# Nanobody design against a J domain-containing protein

The target is a J domain-containing protein from Dentipellis sp. KUC8613.

Target sequence: MYDTLWAYISGSSLKFNMIGWPIAIGAEGPEELTHSAIQSFVLDSRYAEGKTDRERLREAIKMWHPDKFNQRLAGRIDEEDRIMVKDGVDAVSQVLNNLLTTPGGSP

Starting nanobody, numbered sequentially along the chain: QVQLQESGGGLVQAGGSLRLSCAASGGTSDIFLMAWFRQAPGKAREFAAGIVVTLPLGDYEDSVKGRFTISRDNAKNTMYLQMNSLKPEDTAVYYCAASEDDDIGRLRRQEAYDYWGKGTQVTVSS

Here is the predicted structure of the unmutated complex.
């Protein structure tokens, strides 16, 4: 399973499960991009690197912003996966924004 | 400012292995492309391997395919280069590089990279 990234990008054949979704394990569909899975991954205290939860959330929101993601990768997604990937990015973005705006945020 | 710190270089016998690390820090949220370039004595710096931050798959220069594996830890801002079956021709200074460039087609082009580490020496003895 060591196909080059270039072959997939050149052929516009990136699949949903080739995206490095912000969860601890790979995802096969948007339903696996849950609030708890994303929260656990993004706010894992082992990798805080001196940043607050809010700082880490803001960084993740920038990385997963639908406009930025689309600009960089949407044209490289396999036609069959295009809707599913869009749904995944929207779900991630929504969860991250929700986490940022929740008063009293959880540890 | 993005700061890149390489580690893991050294002296190794032909056929051996090394694992290079590149730790990225600072304002890294806009980094999209990361790569390893290498410069052998008396030669120009050349692309060795590259990765797109949100994708787990790497791209490789032909002479290292099958021997080198680039990866990135999803939980960290750290890129790795696992170098197996090393040959004397792999002797070089290896540089970590990072870019905010949105054009994935520029992954192999050193002009696309704005941030560079200081380099780590890899020496492969015969």
């Amino acid at each position: 399973m060591y196909d080059t990234l270039w072959a997939y990008i050149s052929g516009s054949s990136l699949k949903f499960n080739m995206i490095g979704w912000p969860i601890a394990i790979g995802a096969e569909g948007p339903e696996e991009l849950t609030h708890s899975a994303i929260q656990s991954f993004v706010l894992d205290s082992r990798y805080a690197e001196g940043k607050t939860d809010r700082e880490r959330l803001r960084e993740a929101i920038k990385m997963w912003h639908p406009d930025k993601f689309n600009q960089r990768l949407a044209g490289r997604i396999d036609e069959e996966d295009r809707i599913m990937v869009k749904d995944g990015v929207d779900a991630v973005s929504q969860v991250l924004n929700n986490l940022l705006t929740t008063p009293g945020g959880s540890p | 400012q993005v700061q890149l710190q390489e580690s893991g270089g050294g002296l190794v016998q032909a056929g051996g292995s090394l694992r290079l690390s590149c730790a990225a820090s600072g304002g890294t949220s806009d980094i999209f492309l990361m790569a390893w370039f290498r410069q052998a004595p008396g030669k120009a710096r050349e692309f060795a391997a590259g990765i797109v931050v949100t994708l787990p798959l790497g791209d490789y220069e032909d002479s290292v395919k099958g021997r080198f594996t680039i990866s990135r830890d999803n939980a960290k801002n750290t890129m790795y280069l696992q170098m197996n079956s090393l040959k004397p021709e792999d002797t070089a200074v290896y540089y970590c590089a990072a870019s905010e460039d949105d054009d994935i087609g520029r992954l192999r082009r050193q002009e696309a990279y704005d941030y560079w580490g200081k380099g780590t020496q890899v020496t492969v003895s015969s």

All structures and effects described here are model predictions, and none has been checked by experiment.

## 1. T54M

The predicted effect of T54M in CDR2 was positive, and this mutant replaced the starting design as the template. T54 had made a backbone-to-backbone hydrogen bond with target G20 and rested against M63 and W64. Methionine kept these contacts and also reached target F69, although binder V53 and N74 lost their packing. A longer, nonpolar side chain probably filled this hydrophobic site better.

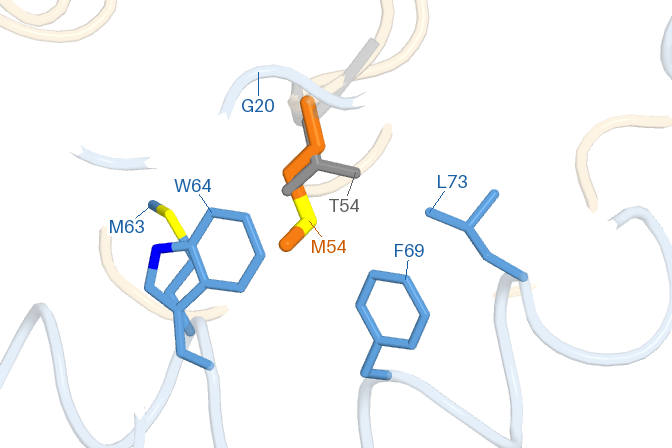
T54M near target G20, M63, W64 and F69, with the old side chain gray, the new one orange and target residues blue. Throughout, dashed lines are the polar contacts of just the one model drawn; a bond that most other predictions lack is treated as absent in the text.

## 2. D102Q

D102Q in CDR3 had a negative predicted effect. Aspartate had formed a salt bridge with target R72 and a hydrogen bond with Q71. Neutral glutamine still packed against R72 and hydrogen-bonded to it, but gave up both the bridge and the Q71 bond. Binder E100 also lost its backbone hydrogen bond to R72. Removing the charge likely contributed.

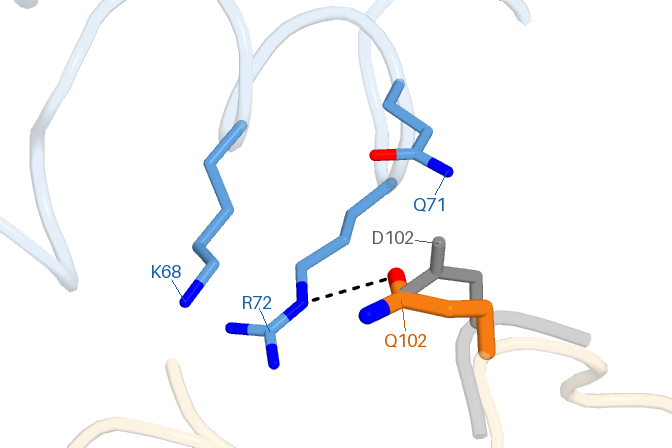
D102Q beside target K68, Q71 and R72.

## 3. R108H

For R108H, also in CDR3, the predicted effect was neutral, so the template was retained. Neither side chain touched the target consistently, which probably explains the indifference.

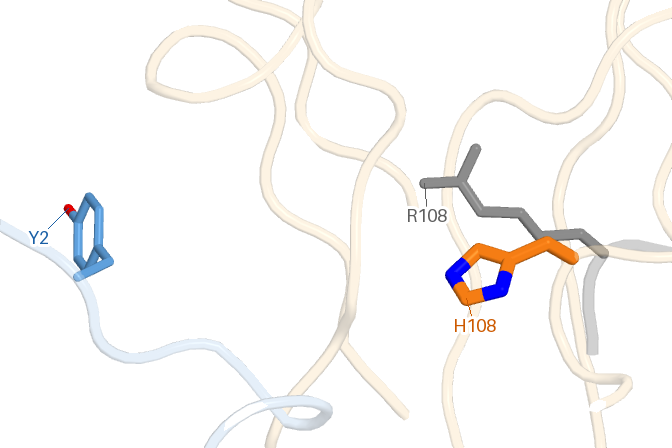
R108H shown with target Y2.

## 4. S29A

S29A in CDR1 gave a positive predicted effect and joined M54 in the template. Serine and alanine both lay against target E59 and K62, so the contacts did not explain the gain. The serine hydroxyl had no hydrogen bond to the target to lose.

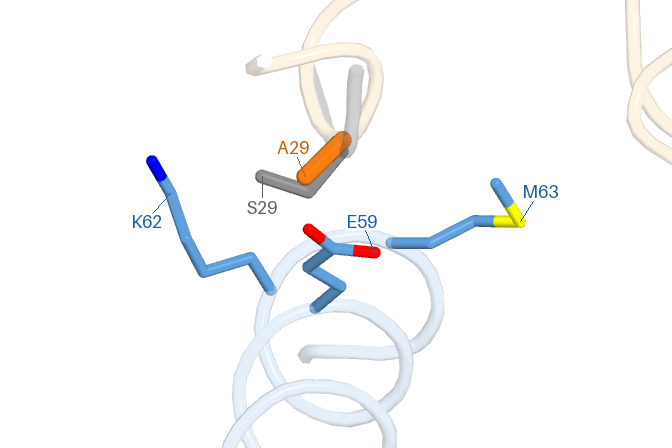
S29A near target E59, K62 and M63.

## 5. F32Y

With F32Y in CDR1, the predicted effect was strongly negative. Phenylalanine had packed against R72 and L73 on a target helix, whereas tyrosine touched only R72. The backbone hydrogen bonds from binder D30 and E100 to R72 disappeared too. The site seemed to demand a close fit that even an added hydroxyl could upset.

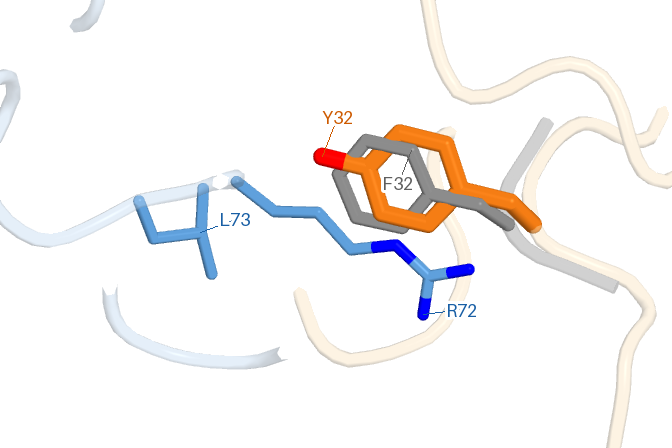
F32Y beside target R72 and L73.

## 6. L55F

The CDR2 substitution L55F was predicted to have a large negative effect. Leucine had sat against target L14 and I19. Phenylalanine kept both and added L73, so the contacts alone did not account for the result. The ring may have been the wrong shape for this hydrophobic site.

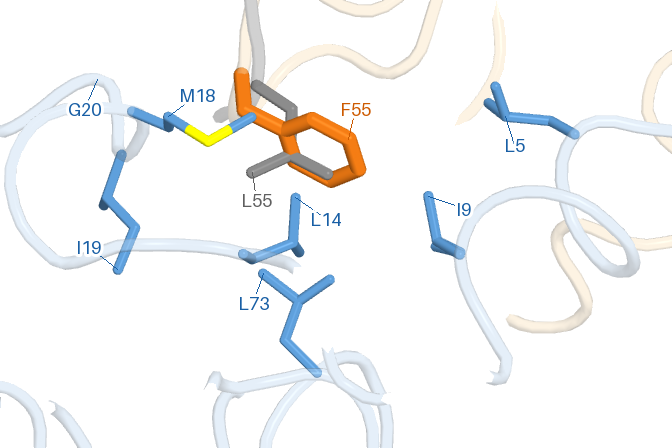
L55F among target residues including L14, I19 and L73.

## 7. P56R

P56R in CDR2 came out neutral in the prediction and was not carried forward. Proline had only grazed target M18. Arginine, which has the backbone NH that proline lacks, formed a backbone-to-backbone hydrogen bond with M18 and lay along the loop from M18 to G20. Losing proline's rigidity may have offset these gains.

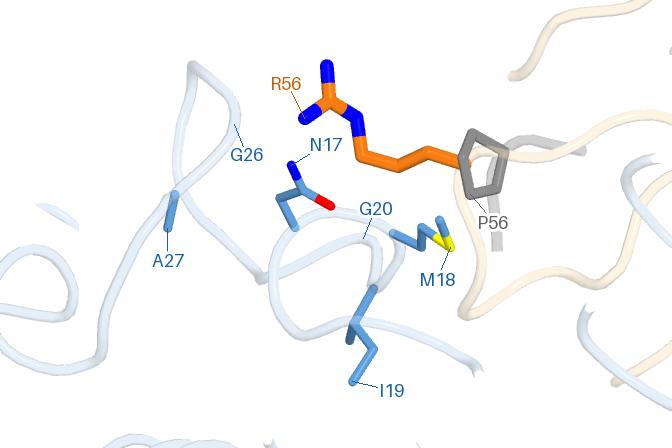
P56R alongside target M18, I19 and G20.

## 8. I104M

A negative effect was predicted for I104M in CDR3. Isoleucine had packed against target I9, and methionine kept that contact while extending to target R76. No lost contact explained the decline, though the stiffer, branched isoleucine may have paid less entropy to settle against I9.

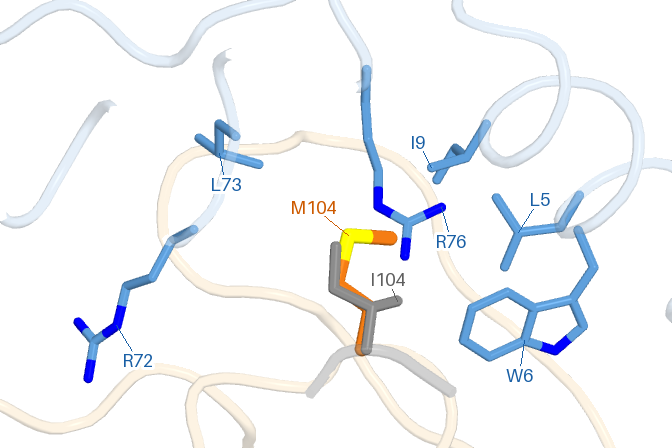
I104M near target residues including I9 and R76.

## 9. D59Q/D102E

Together, D59Q in CDR2 and D102E in CDR3 had a negative predicted effect. Binder residue 59 stayed peripheral, brushing target L5 before the change and L5 and W6 afterward. E102 preserved aspartate's hydrogen bond to target Q71 and salt bridge with R72. Elsewhere, binder A29 left target E59, and binder E100 lost its backbone bond to R72. Neither substitution could be blamed alone, but keeping the charge at 102 did not guarantee an equally good design.

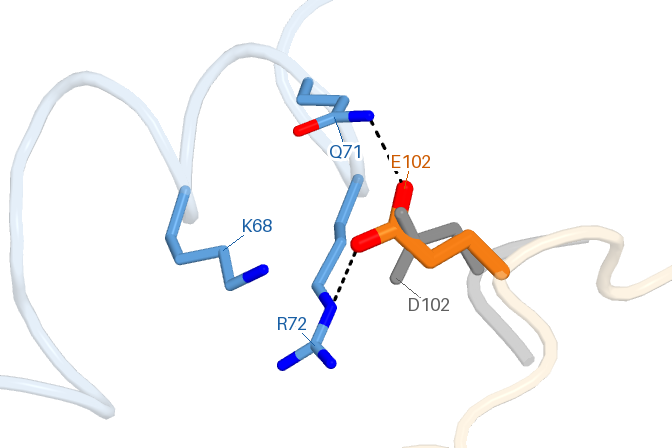
D102E beside target K68, Q71 and R72.

## 10. T28Q/L57D

The predicted effect of pairing T28Q in CDR1 with L57D in CDR2 was negative. T28 had hardly touched the target, while Q28 packed against target E59 and made a backbone hydrogen bond to K62, both of which binder A29 stopped touching. L57 had rested on target L5 and Y8, but aspartate only skimmed T4 and L5. Putting a charge on this hydrophobic helix face was a plausible cost, although the pair did not isolate it.

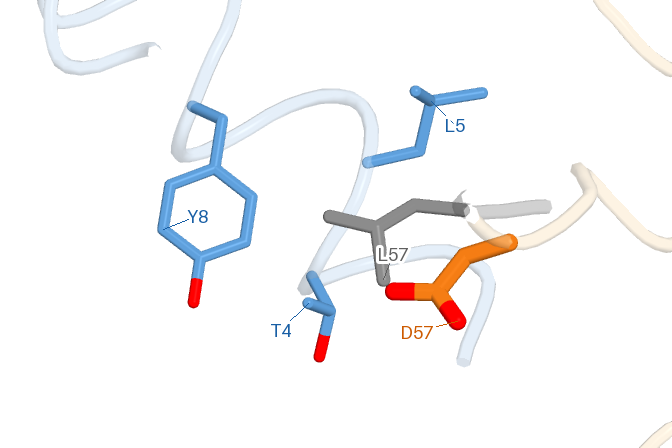
L57D near target T4, L5 and Y8.

## 11. L57R

L57R in CDR2 produced a negative predicted effect. Arginine retained leucine's contact with target L5 but lost Y8. Both charged replacements had now given up Y8, suggesting that this position needed nonpolar packing more than a charge of either sign.

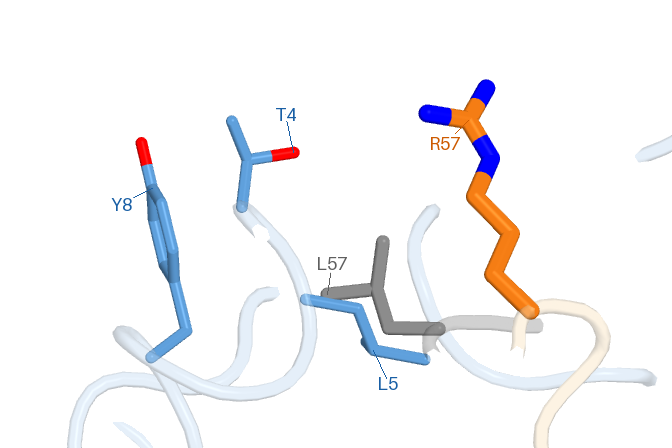
L57R near target T4, L5 and Y8.

## 12. F32V

For F32V in CDR1, the prediction was negative. Like tyrosine, valine kept target R72 but lost L73, and the backbone bonds from binder D30 and E100 to R72 vanished again. Valine was probably too short to reproduce phenylalanine's fit.

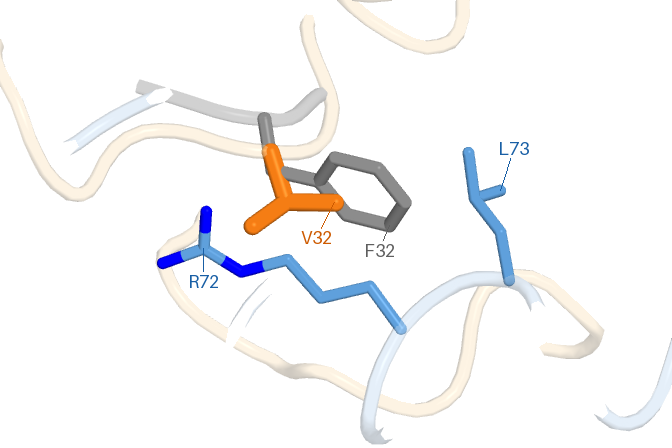
F32V beside target R72 and L73.

## 13. V52N

V52N in CDR2 also had a negative predicted effect. Valine had packed against target L5, which asparagine scarcely touched. Farther away, binder D102 lost its hydrogen bond to target Q71 while gaining a salt bridge with K68. A polar amide was presumably a poor partner for the leucine.

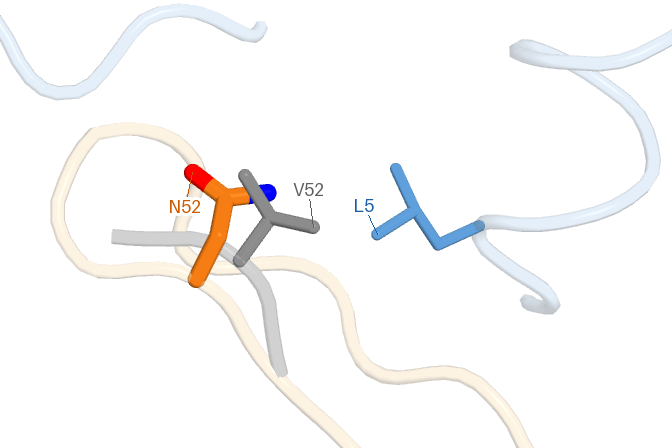
V52N next to target L5.

## 14. D30G/V52P

Combining D30G in CDR1 with V52P in CDR2 had a positive predicted effect, and both entered the template. G30 kept the hydrogen bond to target R72, which used the backbone and needed no side chain. P52 maintained valine's nonpolar contact with target L5, and binder D102 gained a salt bridge with target K68. The loops may have adopted more favorable conformations, but the credit could not be divided between the substitutions.

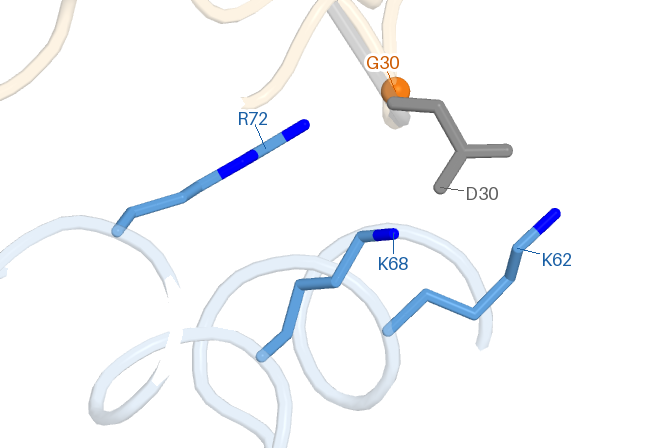
D30G near target K62, K68 and R72.

## 15. L55I/E100R

A strongly negative effect was predicted for L55I in CDR2 together with E100R in CDR3. Isoleucine kept leucine's contacts with target L14 and L73 and added L5. E100 had lightly touched target R72, whereas R100 found no stable partner. Binder F32 and M54 both lost target L73, and G30 lost its bond to R72. Altered branching at 55, a positive charge introduced near R72, or both could have disturbed this region.

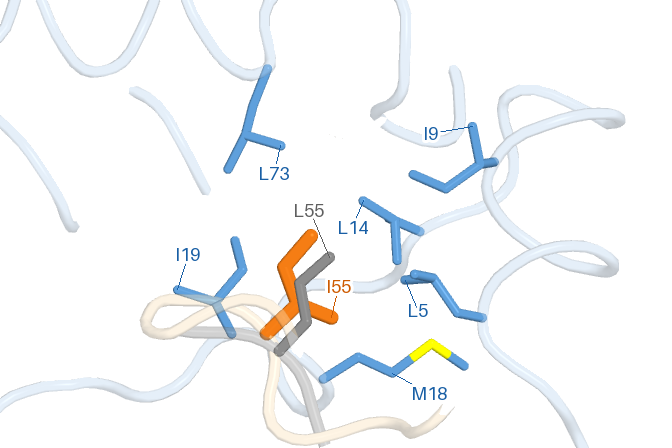
L55I among target residues including L5, L14 and L73.

## 16. G26Q/D59R

G26Q in CDR1 plus D59R in CDR2 gave a large negative predicted effect. In the template, binder G26 had made a backbone hydrogen bond to target K51, and binder D59 had just brushed target L5. The mutant could not be placed reliably on the target, so its contacts and the substitution responsible remained unknown.

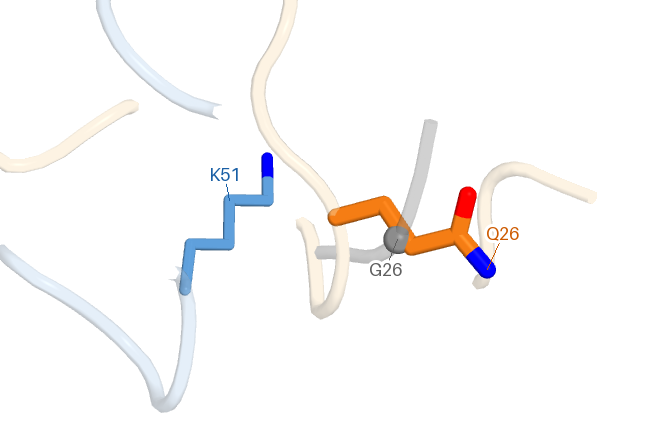
G26Q near target K51, with the mutant superimposed on the template's pose.

## 17. F32L

The predicted effect of F32L in CDR1 was strongly negative. Phenylalanine had packed against target R72 and L73, but the leucine mutant yielded no trustworthy binding geometry. Taken with tyrosine and valine, this suggested that the site depended on phenylalanine's particular size and flat, nonpolar ring.

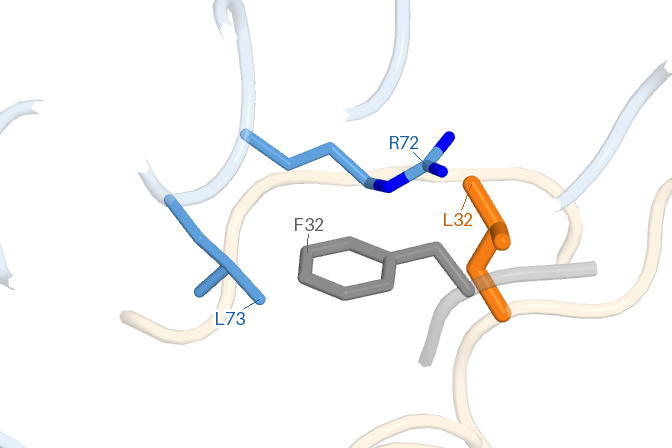
F32L shown with target R72 and L73.

## 18. G27D/P52N

For G27D in CDR1 with P52N in CDR2, the prediction was strongly negative. Binder G27 had made no lasting target contact, and aspartate brought a negative charge close to target E59. N52 lost proline's packing against target L5, echoing V52N. Charge repulsion and lost hydrophobic contact may both have contributed.

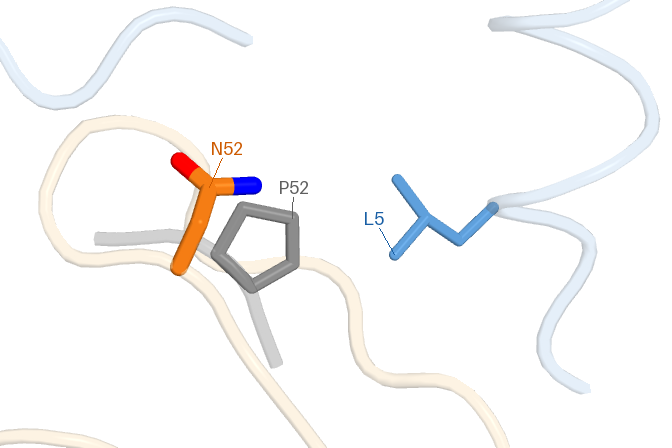
P52N shown with target L5.

## What this target wants from a binder

The best design was mutant 14, carrying S29A/D30G/V52P/T54M. It was predicted to be far better than the starting nanobody, with a confidently modelled interface.

Final sequence: QVQLQESGGGLVQAGGSLRLSCAASGGTAGIFLMAWFRQAPGKAREFAAGIPVMLPLGDYEDSVKGRFTISRDNAKNTMYLQMNSLKPEDTAVYYCAASEDDDIGRLRRQEAYDYWGKGTQVTVSS

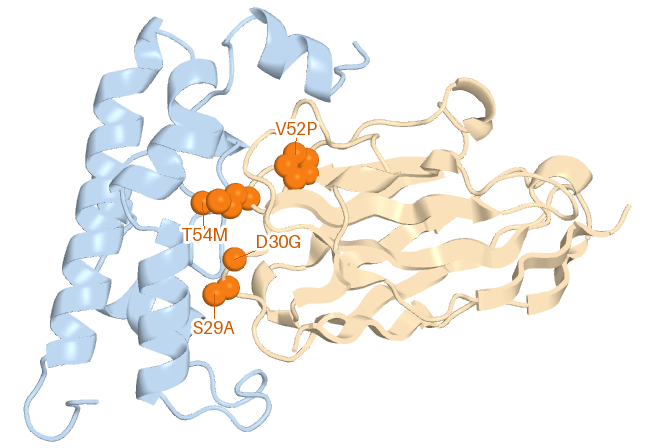
The final complex, with the target pale blue, the binder pale orange and side chains that differ from the start as orange spheres.

The predictions favor a well-fitted hydrophobic core in CDR2: methionine at 54 against target M63, W64, F69 and L73, leucine at 55 against L14 and L73, a small nonpolar residue at 52 against L5, and leucine at 57 against L5 and Y8. In CDR1, they favor phenylalanine at 32 against target R72 and L73, with small residues at 29 and 30. In CDR3, they favor isoleucine at 104 against target I9 and aspartate at 102 facing K68, Q71 and R72. Framework A75 and K76 rested on target Y47 but were never varied, while binder positions 56 and 108 tolerated the substitutions tried.

The predictions argue against replacing F32, enlarging L55, neutralizing D102, or putting polar or charged side chains at 52 and 57. More tentatively, they disfavor an acid near target E59. Added contacts alone did not make a better design, and shape appeared to matter as much as hydrophobicity.